Side-chain choices for an antibody against a Micrococcales HIT domain protein

This site on a HIT domain-containing protein from Micrococcales sets acidic side chains beside prolines and other nonpolar groups, mostly in loops. The chemical problem is to cover such a mixed surface, since burying nonpolar groups is favorable while stripping water from a charge is costly.

Target sequence: MTECTLCAGNARPESALPPRERVRVTEHWRVIAHRSALPGWMLVFPRRHVESLADLTEGEAAELGAVLRAGTRALVDAVGADRSYVMQFSEGIRHLHFSLVPRMADLPADRRGAKIGAYNAQDTPLGEEERDRIALSLRSRWP

Starting antibody Fv: VH: QVQLVQSGAEVKKPGASVKVSCKAFGYPFLIHSIHWVRQAPGQGLEWVGWIWLVGGTTNYAQKFQGRVTMTRDTSISTAYMELSRLRSDDTAVYYCARRRSSRRTGFIWGQGTMVTVSS VL: DIQMTQSPSSVSASVGDRVTIACRASESISNYLNWYQQRPGKAPQLLIYAASTLQSGVPSRFSGSGSGTDFTLTINSLQPEDFATYYCQQGKDTAMTFGGGTKLEIK

Predicted complex (target, then binder):
């Protein structure tokens, strides 16, 4: 009942995960295509259950910058993003996770900055088939 | 690989409406916007407006406010521009266009749709 | 809206000539400027983006320069296929705004 969904996915072999759950898997991090209305919204989280950035190991911390940089490159190359947003709240799911979000050149003003969260709260999220398609595209462009 | 294909030429009478379609091929359709630009015979290029495809948010040039409506049907990767209460000076080629990616990469254009308004 | 002023409105030139077209923005647009070539009856085609980067397949006789508010398109050694209309376009804002165009005609 208190099972962490991110941990459950992390416990599975990478080959058993659908594409949407394995955009990238590194020694310390997993990247998934988030269930969002905005295509390309990724979650980046440690494979170990950690609830604070302060509790990352040195190895986890050292790898994070490279993962965020590579994910942002994939957003630019696969999705056509102008740049990315990086955000971390981890309020509902306490397992530490970063949102890595495509900031598209024409993003409407009412969805910029913190308002980007409306895509997860107000709009209908993408289905699994579309999440898999975007995940495969992001994975193919991951450096 | 991204390609925009527009509907065929239209001939309309003054006072009528016209609806031009723009079908996108190539992934990803939904995360982008579609811009509409027109060009009257012998004239320059004029921005009409754009639609943000995820939520359907639109922004129209002031000149067209109240006469233009932009919509999309995400199930068939198609954007639409409808212009109402047509006048002879609305005779133009109407183009759809999409940013290639960032603000540094320019735009991809459809082939254009000739709309002729004559009495 | 950002206003784009393009000059000259027309140019008469011969094959082999060098032509320069100027474009000025009403406020800084950094390097978010595109140049297009349009042949009669065709859609505009991207020549240059980011002020100075040639689009794939564009001949090296085309070059772009400038940043901020003042930009230049240069065509070295004009060819017969270069006689067309050229437009600058700012890509900084979501609204696309264009220069008035420069018609390049054979002398």
């Amino acid at each position: 009942m208190t099972e962490c969904t991110l941990c459950a996915g992390n416990a599975r072999p990478e080959s058993a995960l659908p594409p949407r759950e394995r955009v990238r898997v590194t020694e310390h991090w997993r990247v998934i295509a988030h269930r969002s209305a905005l295509p390309g919204w990724m979650l980046v989280f440690p494979r170990r259950h950690v609830e604070s950035l302060a509790d990352l190991t040195e190895g986890e911390a050292a790898e994070l910058g490279a993962v965020l940089r590579a994910g942002t490159r994939a957003l630019v190359d696969a999705v056509g993003a102008d740049r990315s947003y990086v955000m971390q709240f981890s309020e509902g799911i306490r397992h530490l996770h970063f949102s890595l979000v495509p900031r598209m050149a024409d993003l409407p003003a009412d969805r910029r900055g913190a308002k980007i969260g409306a895509y997860n709260a107000q709009d209908t999220p993408l289905g699994e088939e579309e999440r898999d398609r975007i995940a495969l595209s992001l994975r193919s462009r991951w450096p | 690989q991204v390609q925009l294909v527009q509907s065929g030429a239209e001939v309309k009478k003054p006072g009528a409406s016209v609806k031009v379609s723009c079908k996108a091929f190539g992934y990803p359709f939904l995360i982008h916007s579609i811009h509409w630009v027109r060009q009257a015979p012998g004239q320059g290029l004029e921005w009409v407006g754009w639609i943000w495809l995820v939520g359907g948010t639109t922004n129209y040039a002031q000149k067209f406010q109240g006469r233009v409506t932009m919509t999309r049907d995400t199930s068939i990767s198609t954007a639409y521009m409808e212009l109402s209460r047509l006048r002879s000076d609305d005779t133009a080629v109407y183009y759809c266009a999409r940013r290639r990616s960032s603000r540094r990469t320019g735009f991809i254009w459809g082939q254009g749709t000739m709309v002729t308004v004559s009495s | 809206d950002i206003q784009m002023t393009q000059s000259p409105s027309s140019v008469s030139a011969s094959v082999g000539d060098r032509v320069t077209i100027a474009c000025r923005a009403s406020e800084s647009i950094s390097n978010y400027l595109n140049w297009y070539q349009q042949r009669p009856g065709k859609a505009p085609q991207l020549l240059i983006y980011a002020a100075s980067t040639l689009q794939s397949g564009v001949p090296s006789r085309f070059s772009g320069s400038g940043s901020g508010t003042d930009f230049t398109l240069t065509i070295n050694s004009l060819q017969p296929e270069d006689f067309a209309t050229y437009y600058c376009q700012q890509g900084k804002d979501t609204a696309m705004t264009f220069g008035g165009g420069t018609k390049l005609e054979i002398k």

HC and LC mark the binder's heavy and light chains, and residues without either prefix belong to the target. Numbering is sequential along each chain. Nothing is measured in a lab: the structures are predicted, and each effect is judged by how a model scores the interface. Each round is compared with the working design, the best one so far.

1. What does HC S33->T do in CDR-H1? It ranks far worse than the start. The serine hydrogen-bonds to target D106 and sits against it, whereas the threonine variant has no reliable modelled complex. Threonine keeps the hydroxyl, so its added methyl may crowd a tight spot.

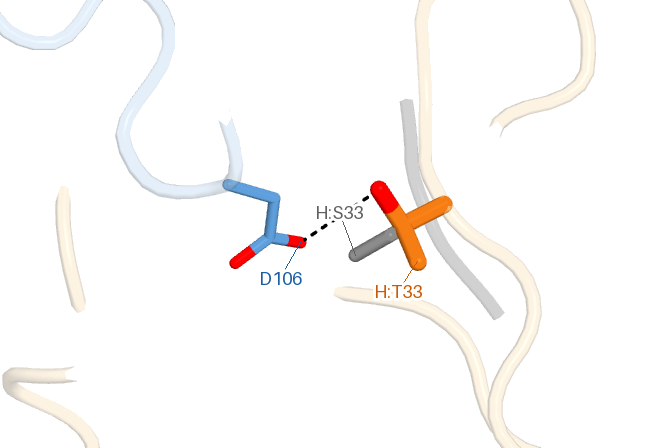
HC S33->T is shown beside target D106, with the old side chain gray, the new one orange and the target blue. Here and below, any dashes link polar atoms that lie close in one sampled model; the text counts only contacts that most of the models share.

2. How does LC T94->N fare in CDR-L3? It underperforms in silico. Threonine rests against D106, and asparagine, longer and more polar, may fit that space less well. The variant's placement is too uncertain to tell.

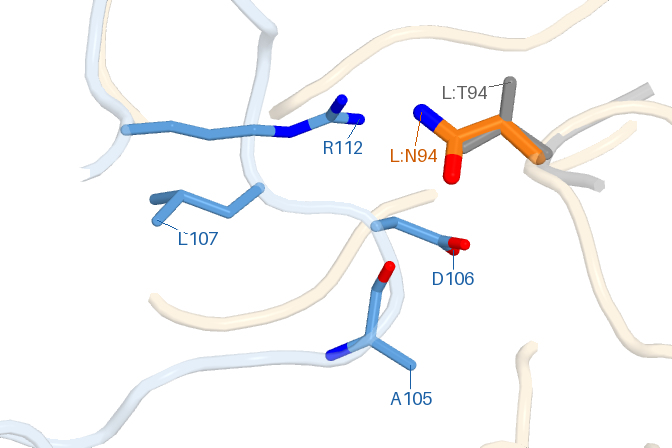
LC T94->N is shown with target A105, D106, L107 and R112.

3. What follows from pairing HC T57->V in CDR-H2 with HC R99->F in CDR-H3? Predicted affinity is far lower, and no dependable binding geometry emerges. HC T57 originally touches P108, while HC R99 lies against A105 and forms a salt bridge with D106. Losing that charge pair is a plausible cause, but this round cannot separate the substitutions.

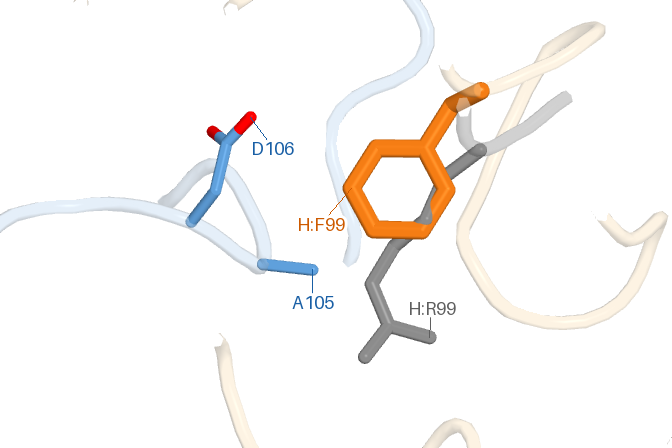
HC R99->F is shown with target A105 and D106.

4. What about HC P28->I in CDR-H1 with HC W52->Y in CDR-H2? The pair outperforms the start in silico and becomes the working design. Proline only grazes A78, whereas isoleucine lies against R133 in a target helix. Tyrosine keeps tryptophan's contacts with D106, L107 and P108 but loses M104 and the hydrogen bond to Y119, while HC V54 gains A37 and P39. Added nonpolar packing may explain the gain, though neither substitution can be credited alone.

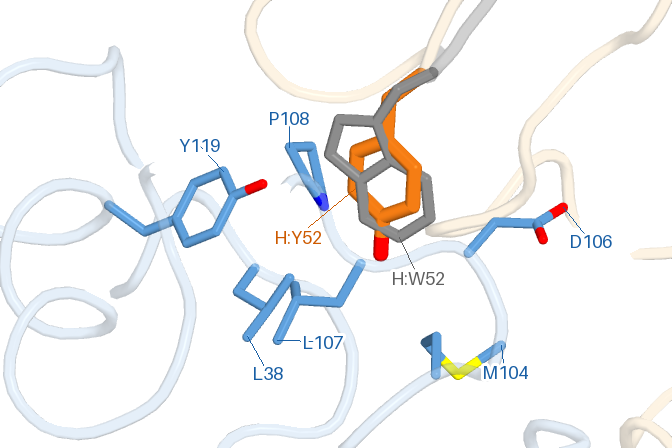
HC W52->Y is shown with target M104, D106, L107, P108 and Y119.

5. How do HC I31->V in CDR-H1 and HC S102->Y in CDR-H3 perform together? They are inferior by the score and are dropped. Valine retains the contacts with P39, V79 and M104, and tyrosine adds V76 to serine's contact with D82. However, HC R103 loses its salt bridge to D82 and HC R99 leaves A105, suggesting that the bulky ring may disturb CDR-H3.

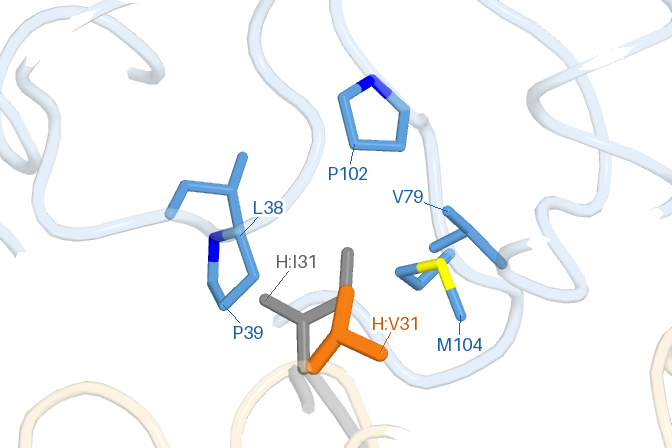
HC I31->V is shown with target P39, V79 and M104.

6. What happens with HC G55->K in CDR-H2 plus HC S102->N? The ranking is about the same, and neither is kept. Glycine lightly brushes D123, while lysine brings a positive charge near the like-charged R111. Asparagine stays against D82 and adds a hydrogen bond to the A81 backbone. HC Y52 gains a hydrogen bond to Y119 and LC T94 gains one to D106, but HC S33 and HC Y52 lose contact with D106. These gains and costs may cancel.

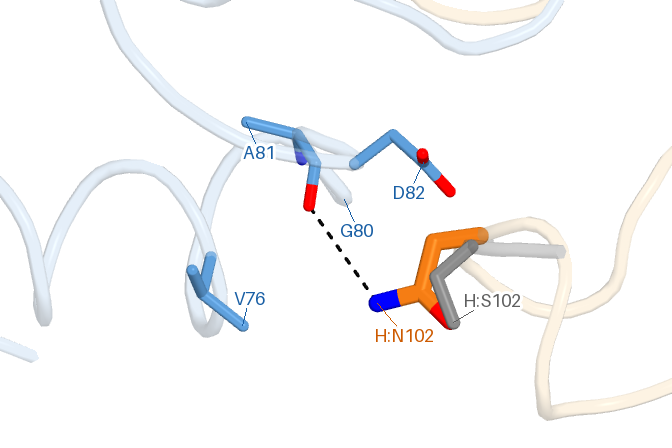
HC S102->N is shown with target G80, A81 and D82.

7. What is the effect of HC Y52->Q? Predicted affinity is essentially unchanged, and tyrosine stays. Glutamine gives up D106 and L107, keeps P108, and both touches and hydrogen-bonds to Y119. LC T94 again replaces HC S33 as a hydrogen-bond partner of D106. An aromatic ring therefore seems dispensable here.

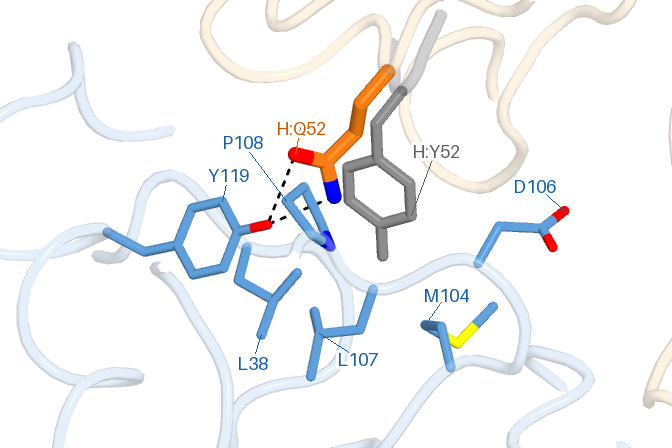
HC Y52->Q is shown with target D106, L107, P108 and Y119.

8. How does HC R99->H compare? It ranks far worse, and the complex cannot be modelled with confidence. Histidine is shorter than arginine and mostly uncharged at neutral pH, so it probably cannot reproduce the salt bridge to D106.

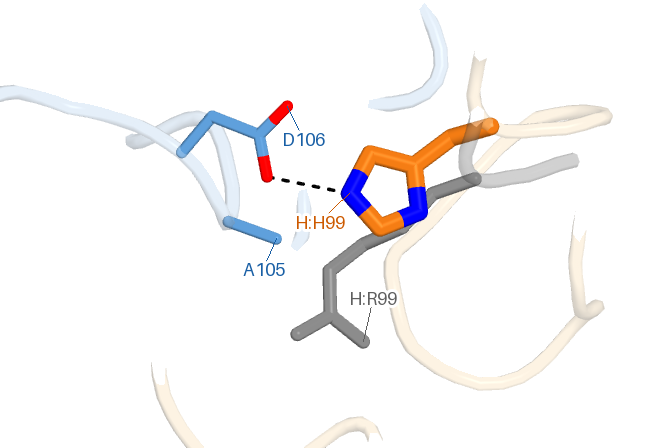
HC R99->H is shown with target A105 and D106.

9. And HC R99->T? It is expected to hurt greatly. With no trustworthy structure, the new contacts are unknown, but threonine has neither the reach nor the charge that arginine brings to A105 and D106.

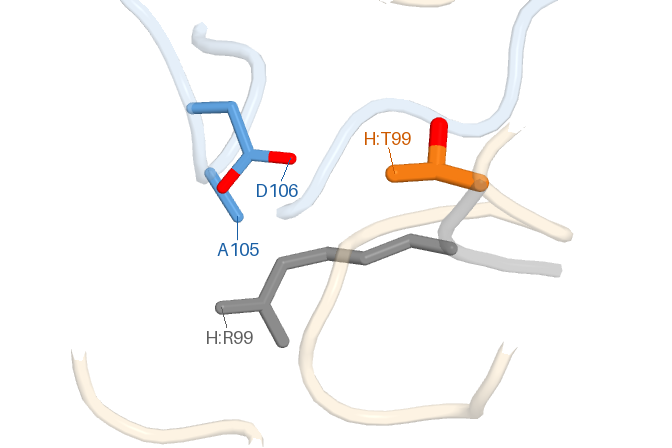
HC R99->T is shown with target A105 and D106.

10. What does HC L30->I do in CDR-H1? It is superior by the score and joins the working design. Leucine only skims P39 at this stage, and isoleucine skims P39 and L126. Such faint contacts do not explain the gain.

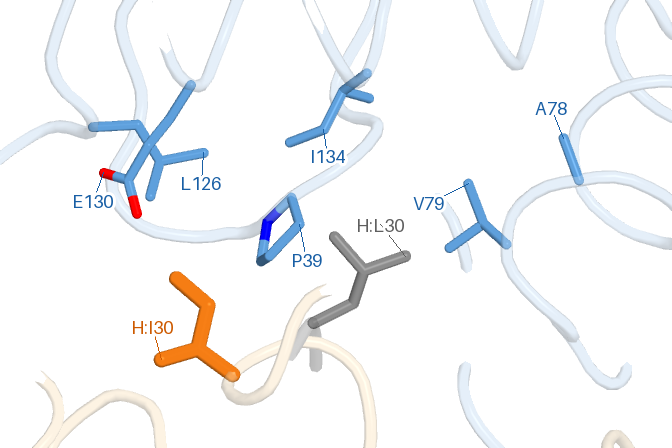
HC L30->I is shown with target P39, L126 and nearby residues.

11. How does HC I31->Y fare alongside HC V54->T in CDR-H2? The pair underperforms by a wide margin in silico. Tyrosine keeps P39 and V79 and adds I134, while threonine keeps Y119 and trades A37 for P39. Among other shifts, HC R99 no longer packs against D106, HC R103 leaves A105 and HC Y52 leaves Y119. Extra bulk or a hydroxyl on this largely nonpolar patch may unsettle the fit, with each substitution's share unknown.

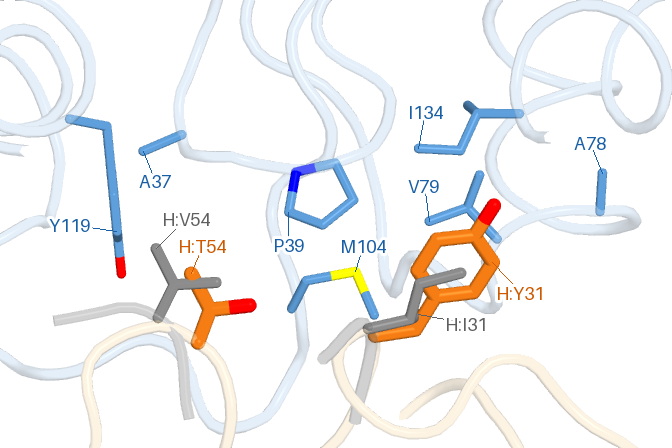
HC I31->Y and HC V54->T are shown with target A37, P39, V79, Y119 and I134.

12. What comes of HC T57->L? Predicted affinity is far lower. Threonine sits against P108, but the leucine variant has no credible placement on the target. Leucine may be too large here, or the lost hydroxyl may matter, which would also fit the valine in round 3.

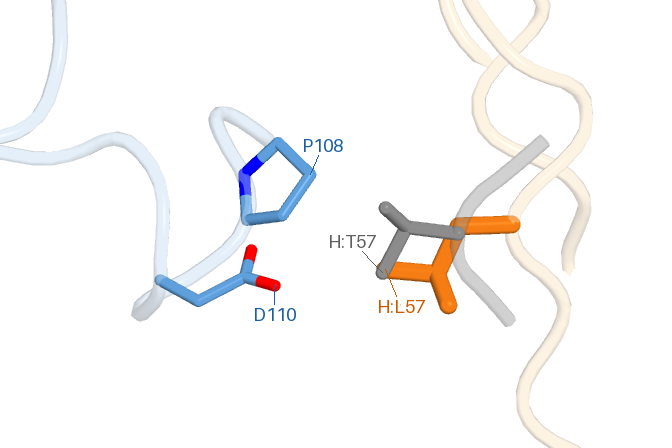
HC T57->L is shown with target P108 and D110.

13. What if HC I30->L is combined with HC I31->L? The variant ranks worse. HC L30 rests against P39, and HC L31 keeps P39 but exchanges V79 for I134. The first substitution undoes round 10 and could account for the decline, so the effect of losing V79 is unclear.

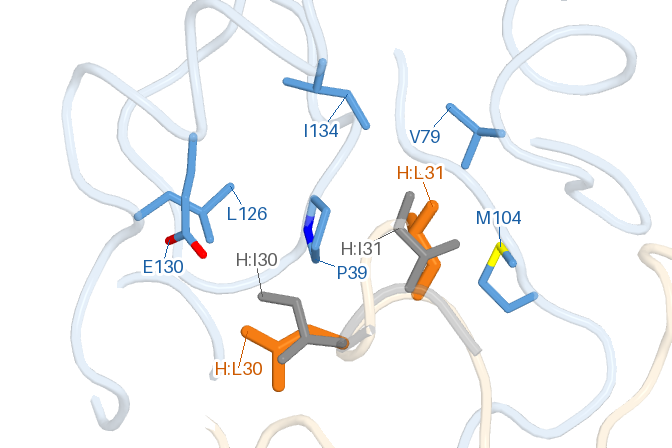
HC I30->L and HC I31->L are shown with target P39, V79, L126 and I134.

14. How does HC V54->A perform? It is expected to hurt. Valine contacts A37 and Y119, whereas alanine reaches only P39. HC Y52 gains L38 and M104, but HC I31 loses P39. A lone methyl probably fills this patch less well than valine's branched side chain.

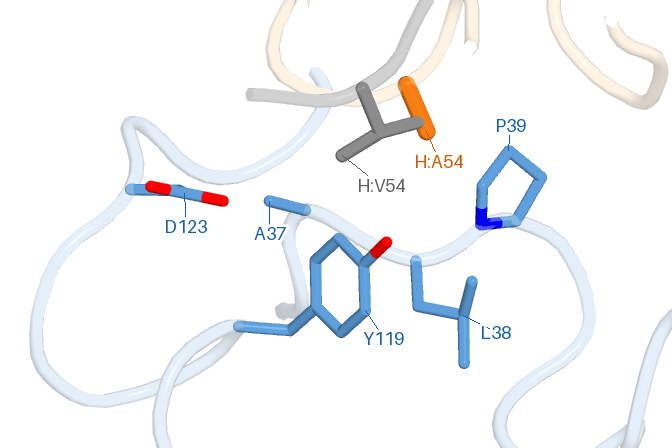
HC V54->A is shown with target A37, P39 and Y119.

15. What does HC S101->G do in CDR-H3? It outperforms the working design in silico and is carried forward. Serine makes glancing contact with V76 and G80, and glycine with G80 alone. Elsewhere, LC T94 gains a hydrogen bond to D106, while HC S33 stops packing against that residue. Glycine's backbone freedom may let the loops settle more favorably.

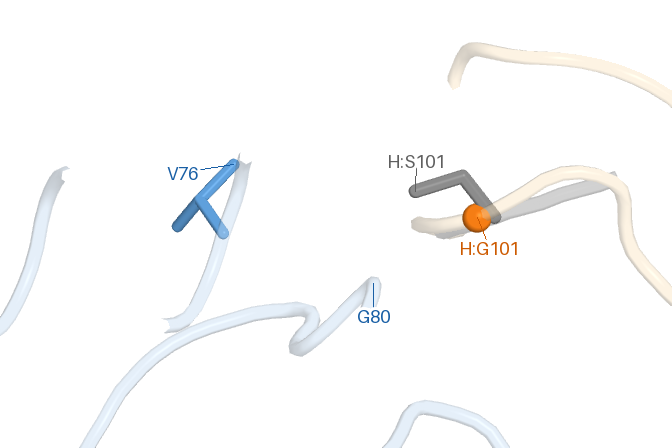
HC S101->G is shown with target V76 and G80.

16. How does HC R99->H fare with HC G101 in place? It is far inferior by the score, so arginine stays. Histidine hydrogen-bonds to D106 but lacks arginine's salt bridge and its packing against A105 and D106. HC S33 regains its packing on D106, while LC T94 loses its hydrogen bond there and HC S102 leaves D82. A hydrogen bond appears to be a poor replacement for the charge pair.

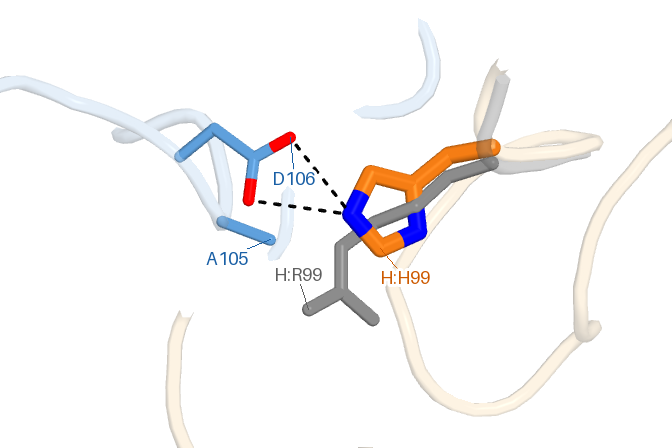
HC R99->H is shown with target A105 and D106.

The best design overall comes from round 15 and carries HC P28->I, HC L30->I, HC W52->Y and HC S101->G. It ranks far better than the start, and its interface is predicted with confidence.

Final sequence: VH: QVQLVQSGAEVKKPGASVKVSCKAFGYIFIIHSIHWVRQAPGQGLEWVGWIYLVGGTTNYAQKFQGRVTMTRDTSISTAYMELSRLRSDDTAVYYCARRRGSRRTGFIWGQGTMVTVSS VL: DIQMTQSPSSVSASVGDRVTIACRASESISNYLNWYQQRPGKAPQLLIYAASTLQSGVPSRFSGSGSGTDFTLTINSLQPEDFATYYCQQGKDTAMTFGGGTKLEIK

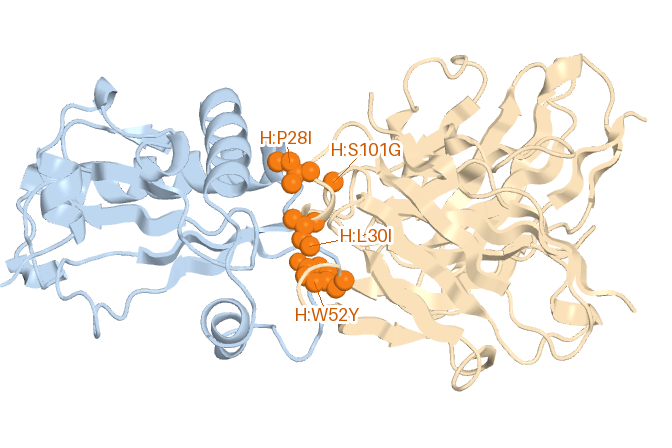
The whole final complex is shown with the target pale blue, the binder pale orange and the side chains that differ from the start as orange spheres.

For this target, the predictions favor a positive partner for each of two aspartates. D106 takes a salt bridge from HC R99 and hydrogen bonds from HC S33, HC H35 and LC T94, while D82 pairs with HC R103. The evidence is strongest for HC R99, since every variant lacking it ranks far worse.

Around these charges, the predictions favor closely fitted packing. Isoleucines at HC 28, 30 and 31 cover R133, I134, P39 and V79, and valine at HC 54 meets A37, P39 and Y119. HC W50, HC Y52 and HC T57 surround P108, with glutamine serving about as well at HC 52. Glycine is preferred over serine at HC 101.

The predictions argue against enlarging HC S33 to threonine or HC T57 to leucine, shrinking HC V54 to alanine, and placing asparagine at LC 94. Tyrosine at HC 31 or HC 102 also looks unfavorable, although each appears only in a paired substitution.